Client: The target is the DUF4440 domain-containing protein from Pseudomonas oryzihabitans.

Target sequence: MHPEQEIAQHIRELERQRYEAMVEGDCDTFRRLADPRLLYIHTNGLVDTLESYLEKLRSGYYVYHSIDHPIEHLEIDSLWAFVVGEMNCAMSVNGHAKTHHNRAAATWIHANGEWKLRSYQATPLK

Starting minibinder: VEEELSEEDEEELEEIEALQSLIQFLQKIMAEFGSKLSSSQRRLLRKLIRLLSLISYARQLRLARRSGGSSFFFFFFQ

The two are predicted to dock like this:
């Protein structure tokens, strides 16, 4: 069997769950999937920590209406996974409508028997 | 080069701005008083904020398309 393929499938499922949590505003699930040291880098250069991101999700400052997130590259190690794809969303930021088309890069780390989102970065697509 | 709004578009913009103000007020209630609400009350408030945000998003998008382009939209919604 191919352990790398099993990890890859697991990472794809974690990515799905993380984006679903964002659309649903499910802060408990997002926190469970994320490392406490998460850095979430937005296209305008703003960096949210796990706590500042969750506060914005919890309060409704960030509301995701839909997210399309195809994976294009998936690199797997026993200790980390690197995911590159697109993140295309309709959302509201503080009540203001935003439509984003992004290249997304996410890093998951494996520690204590669990995979956790450690970083996320988006770059705008034209 | 044109940045004029029709009277109908100006009225729609005013209604959108009122809705945004309502959403921002509810966000503040959640942020400042959420810990004093029951979990079911917080969940209901969150759903209301999310529903109103979706309605506002749709109206903002419709206005932007109707007024002839993204430059008007970015000017008012940045």
């Amino acid at each position: 069997m191919h352990p790398e393929q099993e990890i890859a499938q697991h990472i794809r499922e974690l990515e799905r769950q993380r984006y679903e949590a964002m659309v649903e505003g499910d802060c408990d699930t997002f926190r469970r999937l994320a490392d406490p040291r998460l850095l979430y880098i937005h296209t305008n250069g703003l960096v949210d920590t796990l706590e500042s991101y969750l506060e914005k999700l919890r309060s409704g400052y960030y509301v995701y209406h839909s997210i399309d997130h195809p994976i294009e590259h998936l690199e797997i190690d026993s200790l980390w996974a690197f995911v590159v794809g697109e993140m295309n969303c309709a959302m509201s930021v503080n009540g203001h409508a935003k439509t984003h088309h992004n290249r997304a890069a996410a890093t998951w780390i494996h520690a204590n028997g669990e995979w956790k989102l450690r970083s996320y970065q988006a770059t705008p697509l034209k | 080069v044109e940045e004029e709004l029709s009277e109908e578009d100006e009225e729609e913009l005013e209604e959108i701005e009122a809705l945004q103000s309502l959403i921002q007020f509810l966000q503040k209630i959640m942020a400042e008083f959420g810990s004093k609400l029951s979990s079911s009350q917080r969940r209901l408030l969150r759903k209301l904020i999310r529903l109103l945000s979706l309605i506002s998003y749709a109206r903002q998008l419709r206005l932007a398309r109707r007024s002839g382009g993204s430059s008007f939209f970015f000017f008012f919604f940045q």

Consultant: Every structure and binding outcome here is a prediction, with no measured affinity behind it.

Client: How does p.Ser53Thr in the binder affect the favourability of binding?

Consultant: It is predicted to go down. Ser53, on the binder's second helix, rests against Val63 on a target strand. With threonine, the binder cannot be placed reliably. The extra methyl group may crowd a close fit, and branching near the backbone is also awkward in a helix.

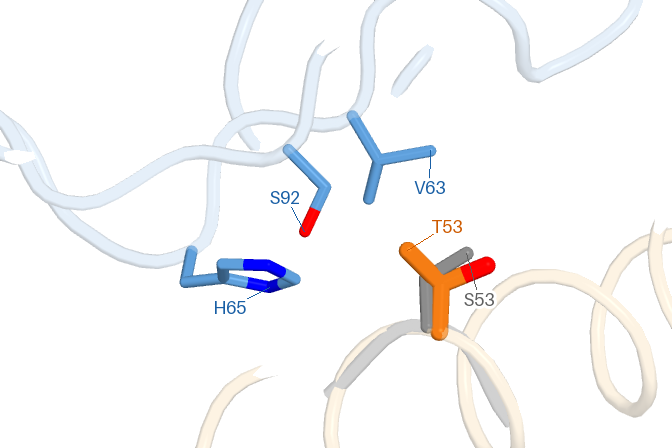
The p.Ser53Thr mutation near target Val63, His65 and Ser92, with the old side chain gray, the new one orange and target residues blue. Each close-up shows one of several predicted models, with close polar atoms joined by dashes; the text follows the consensus of the predictions, so the two can differ.

Client: Does p.Gln20Ser strengthen or weaken the complex?

Consultant: It weakens the modelled complex. From the binder's first helix, Gln20 hydrogen-bonds to the target's His96 and Gly95 backbone. Serine only grazes Gly95. It is still polar, but probably too short to reach those partners.

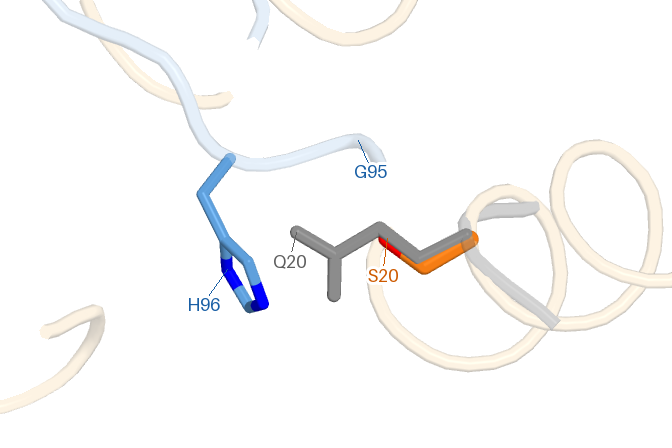
The p.Gln20Ser mutation with target Gly95 and His96.

Client: Does the p.Leu54Ser variant associate more weakly or more strongly with the target?

Consultant: More weakly, by prediction. Leu54, on the binder's second helix, lies against the target's His65. Serine hydrogen-bonds to that histidine instead, which apparently does not make up for losing leucine's nonpolar surface against the ring.

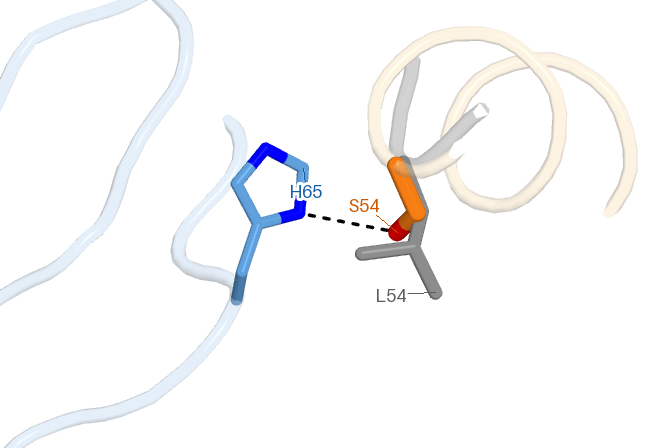
The p.Leu54Ser mutation beside target His65.

Client: Is p.Ser53Trp likely to hurt the interaction?

Consultant: Yes, it is expected to hurt badly. Serine fits against the target's Val63, whereas the tryptophan variant has no dependable bound arrangement. The large indole ring probably cannot fit between the helix and the target.

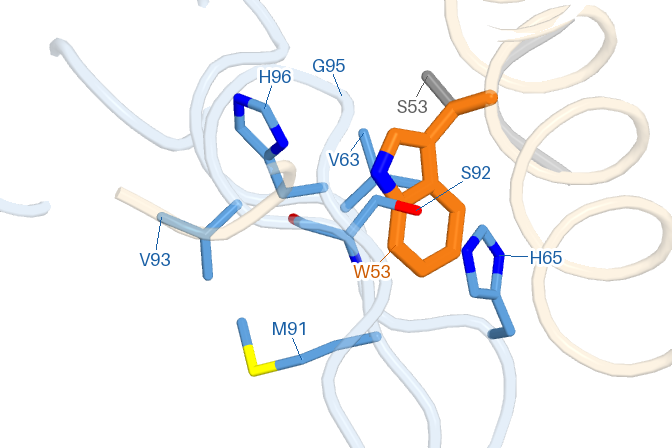
The p.Ser53Trp variant laid onto the parent's pose, with target Val63, His65, Ser92 and nearby residues.

Client: What does p.Ser53Leu do to the favourability of binding?

Consultant: Computed favourability falls. Leucine keeps serine's contact with the target's Val63, but the binder's first helix is affected. Its Gln24 loses both a backbone hydrogen bond and close contact with target Asn94, while its Gln20 gains contact with target Gly95 but stops bonding to His96. The added bulk may shift the binder enough to disturb these bonds.

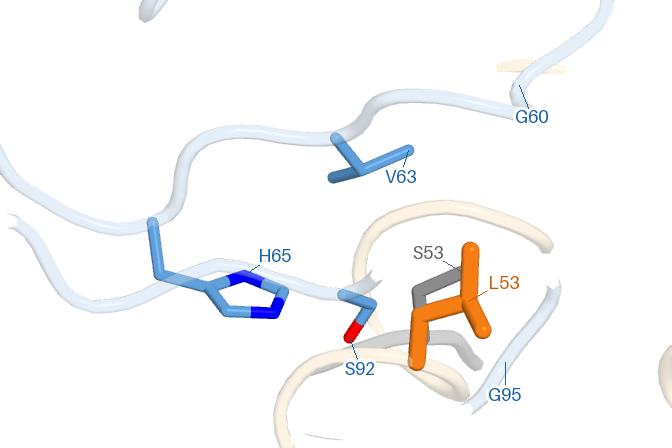
The p.Ser53Leu mutation among target Gly60, Val63, His65, Ser92 and Gly95.

Client: Is the complex stronger or weaker with p.Gln60Arg?

Consultant: Much weaker, in the prediction. Gln60, on the binder's second helix, hydrogen-bonds to the target backbone at Gly95 and Ala97 and nestles against His96 and Ala97. With arginine, the binding position becomes uncertain. A glutamine amide can both donate and accept hydrogen bonds, while arginine's longer, charged side chain only donates, so it probably matches this backbone poorly.

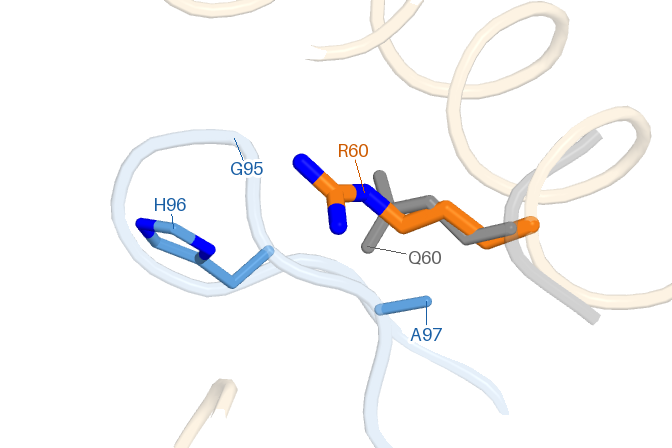
The p.Gln60Arg mutation with target Gly95, His96 and Ala97.

Client: Does the p.Tyr57Leu variant weaken or strengthen the association?

Consultant: It sharply weakens the predicted association. Tyr57, on the binder's second helix, covers the target's His65, Ala90 and Ala97 and hydrogen-bonds to Thr99. The leucine variant finds no convincing placement. Leucine lacks both the broad ring and the hydroxyl, and either loss could be responsible.

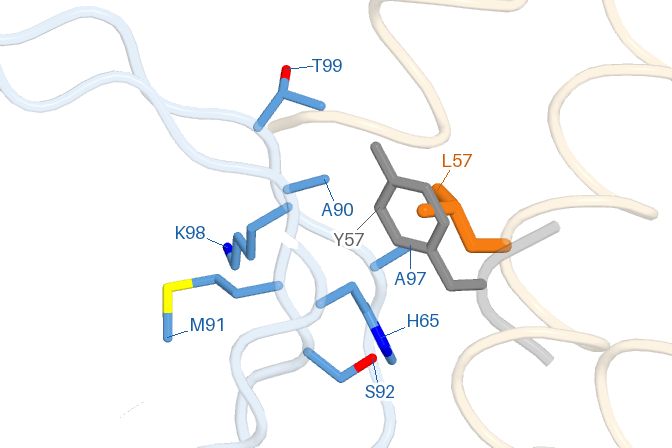
The p.Tyr57Leu mutation with target His65, Ala90, Ala97, Thr99 and their neighbours.

Client: Would p.Gln27Leu harm the interaction?

Consultant: No, predicted binding stays about the same, so the parent is kept. Gln27, on the binder's first helix, touches the target's Gly60 and hydrogen-bonds to its backbone. Leucine gives up that bond but contacts both Gly60 and Asn94. Elsewhere, binder Arg46 gains contact with target Arg58, binder Arg50 loses contact with target Glu24, and binder Gln20 loses its bonds to target Gly95 and His96. The gains and losses may roughly cancel.

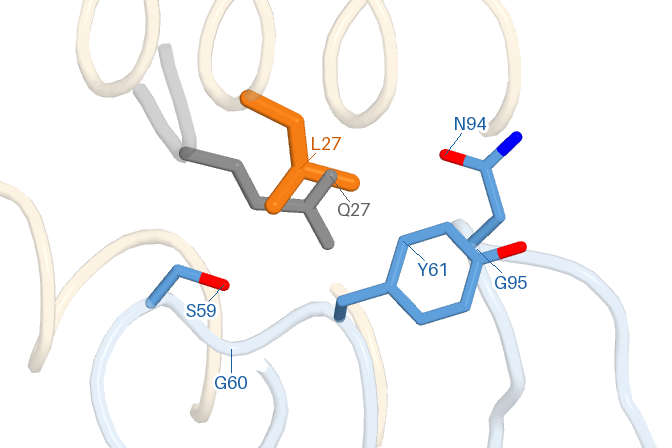
The p.Gln27Leu mutation near target Ser59, Gly60, Tyr61, Asn94 and Gly95.

Client: How is the favourability of binding affected by p.Ile49Tyr?

Consultant: It drops in the model. Ile49, on the binder's second helix, sits against Gly60 in a target loop, whereas tyrosine merely brushes Ser59. The binder's Gln20 also loses its bond to target His96, and its Gln24 lets go of target Asn94. The ring seems to fit this loop less well than a compact aliphatic group.

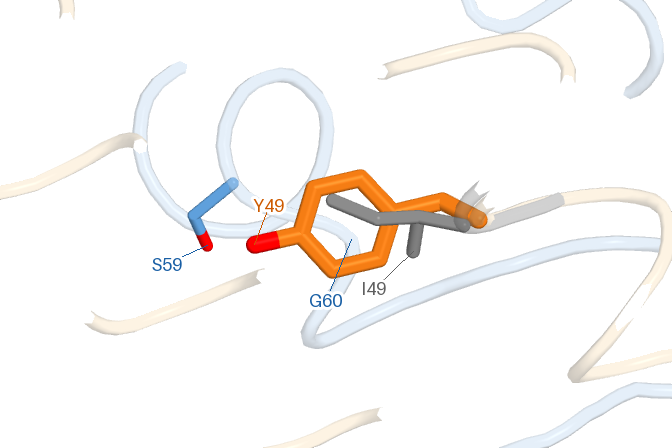
The p.Ile49Tyr mutation beside target Ser59 and Gly60.

Client: Does p.Leu54His strengthen or weaken the complex?

Consultant: It is predicted to weaken it greatly. Leucine leans on the target's His65, but with histidine the binder has no well-defined position. As with serine, a polar group seems a poor substitute here, and the rigid ring may be harder to accommodate.

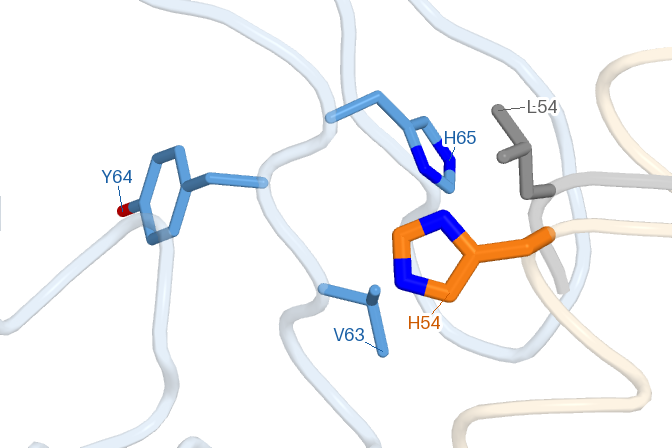
The p.Leu54His mutation near target Val63, Tyr64 and His65.

Client: Does the p.Ser53Tyr variant bind more weakly or more strongly?

Consultant: Far more weakly, by prediction. Serine's fit against the target's Val63 gives way to an unreliable placement. Threonine, leucine, tryptophan and tyrosine all do worse than serine, and the aromatic ones do worst, which suggests there is little spare room.

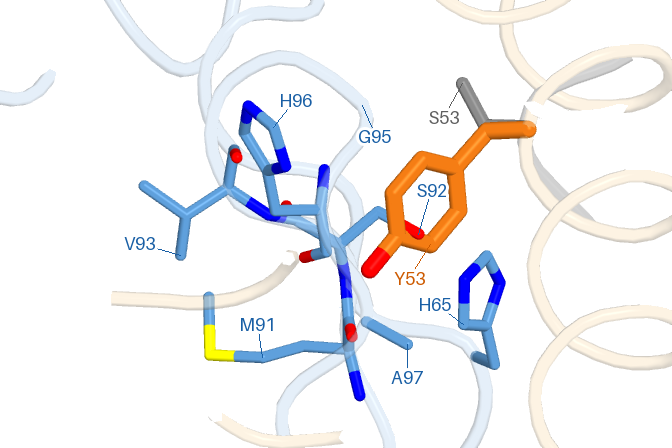
The p.Ser53Tyr variant laid onto the parent's pose, with target His65 and the stretch around Ser92 and Gly95.

Client: Is p.Leu54Gln likely to hurt the interaction?

Consultant: Yes, it is expected to. Glutamine touches the target's His65 just as leucine does, so the contacts alone do not explain the loss. Since every polar replacement here does worse, the nonpolar character of the contact probably matters.

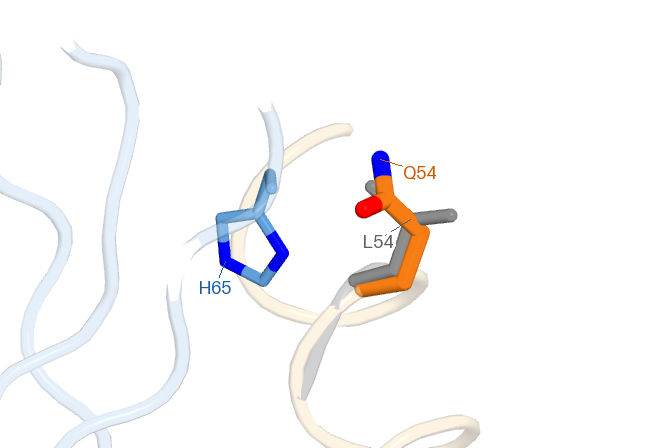
The p.Leu54Gln mutation beside target His65.

Client: How does binding favourability respond to p.Ala31Gln?

Consultant: It is predicted to rise, and this variant becomes the parent. Ala31, on the binder's first helix, hardly reaches Ser59 on a target helix. Glutamine lies against that serine and hydrogen-bonds to it. Its length and polar tip probably turn a marginal contact into a useful one.

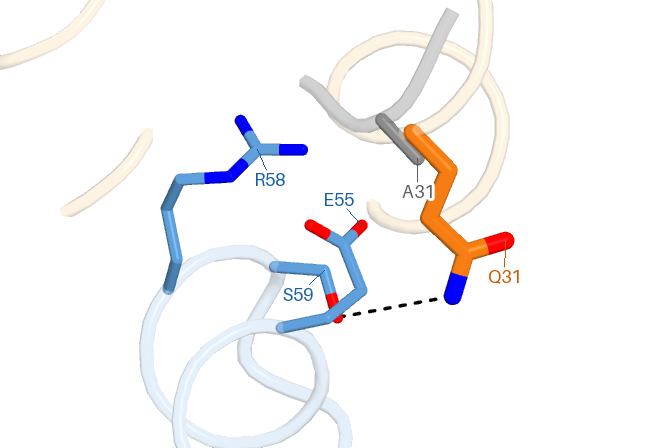
The p.Ala31Gln mutation near target Glu55, Arg58 and Ser59.

Client: On that parent, does p.Gln27Ala strengthen or weaken the complex?

Consultant: It strengthens the modelled complex and is carried forward along with Gln31. Alanine gives up glutamine's bond to the target's Gly60 backbone and only skims Ser59, Gly60 and Tyr61. However, binder Ile23 now meets target Gly95, and binder Gln24 replaces Gln20 as the hydrogen-bond partner of target His96. The Gly60 bond looks dispensable, as leucine also suggests, and a small side chain may let the helix settle better.

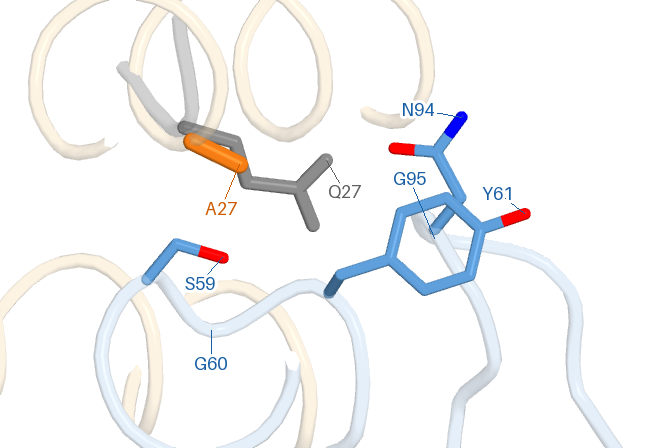
The p.Gln27Ala mutation among target Ser59, Gly60, Tyr61, Asn94 and Gly95.

Client: Does the p.Arg46Lys variant weaken or strengthen the association?

Consultant: Neither, to any clear degree in the prediction, so the parent stays. In this parent, Arg46 on the binder's second helix hydrogen-bonds to the target's Glu24 backbone. Lysine bonds to the Gly25 backbone instead and touches Gly25 and Arg58. Trading one long, positive donor for another appears to be an even exchange.

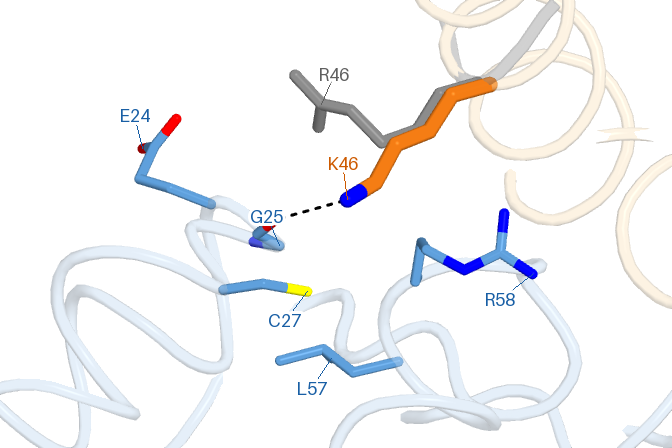
The p.Arg46Lys mutation near target Glu24, Gly25, Leu57 and Arg58.

Client: Would p.Tyr57Leu hurt the interaction in the current parent?

Consultant: Yes, the predicted damage is again large. Tyrosine holds the target's His65, Ala90, Ala97 and Thr99, and with leucine the placement is once more uncertain. The gains on the binder's first helix apparently cannot replace this anchor.

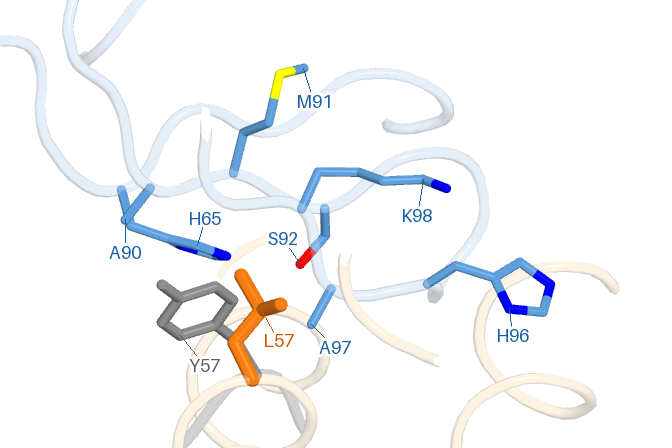
The p.Tyr57Leu variant laid onto the parent's pose, with target His65, Ala90, Ala97 and nearby residues.

Client: How is the favourability of binding affected by p.Arg46Gln?

Consultant: Computed favourability goes up, making this variant the parent. Glutamine exchanges arginine's bond to the target's Glu24 backbone for backbone bonds to Gly25 and Leu57. The binder's Arg50 also gains a salt bridge with target Glu24. Lysine reaches Gly25 without a benefit, so the gain may come from the Leu57 bond, the salt bridge, or removing a positive charge near target Arg58.

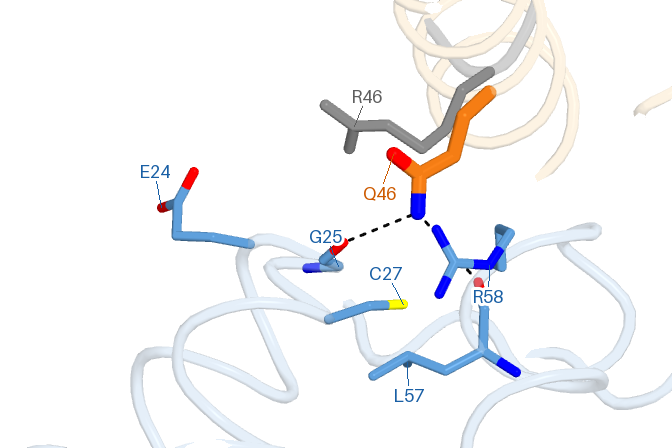
The p.Arg46Gln mutation near target Glu24, Gly25, Leu57 and Arg58.

Client: Which design is best overall?

Consultant: The one combining p.Gln27Ala, p.Ala31Gln and p.Arg46Gln. It is predicted to bind far better than the starting design, with a confidently modelled interface.

Final sequence: VEEELSEEDEEELEEIEALQSLIQFLAKIMQEFGSKLSSSQRRLLQKLIRLLSLISYARQLRLARRSGGSSFFFFFFQ

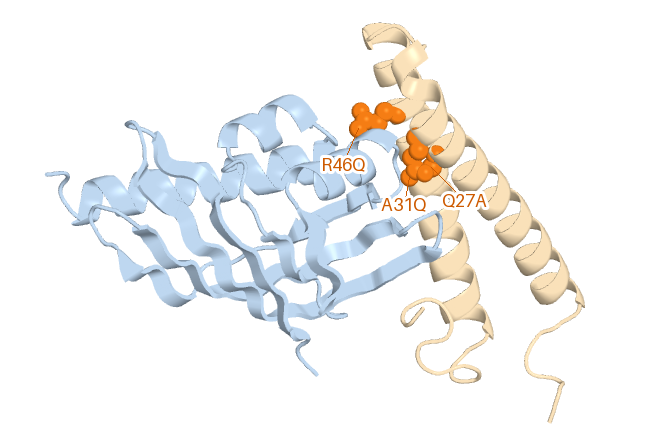
The whole final complex, with the target pale blue, the binder pale orange and the side chains that differ from the start as orange spheres.

Client: What does this target want from a binder?

Consultant: The predictions favor a closely fitted second helix. Binder Tyr57 supplies a ring and hydroxyl for target His65, Ala90, Ala97 and Thr99, and binder Gln60 supplies an amide for the target's Gly95 and Ala97 backbone. Beside them, the binder does best with a small serine at 53 against target Val63, a nonpolar leucine at 54 against His65 and a compact isoleucine at 49 against Gly60.

Around that core, the models favor glutamines long enough to reach their partners: binder position 20 to target Gly95, 31 to Ser59, and 46 to Gly25 and Leu57. Alanine is preferred at binder position 27. The binder's Gln24 bonds to target Asn94 and His96, and its Arg50 pairs with target Glu24, though neither position is tested by mutation.

On the binder, the predictions argue against extra bulk at 53, polar residues at 54, tyrosine at 49, serine at 20 and, especially, leucine at 57 or arginine at 60.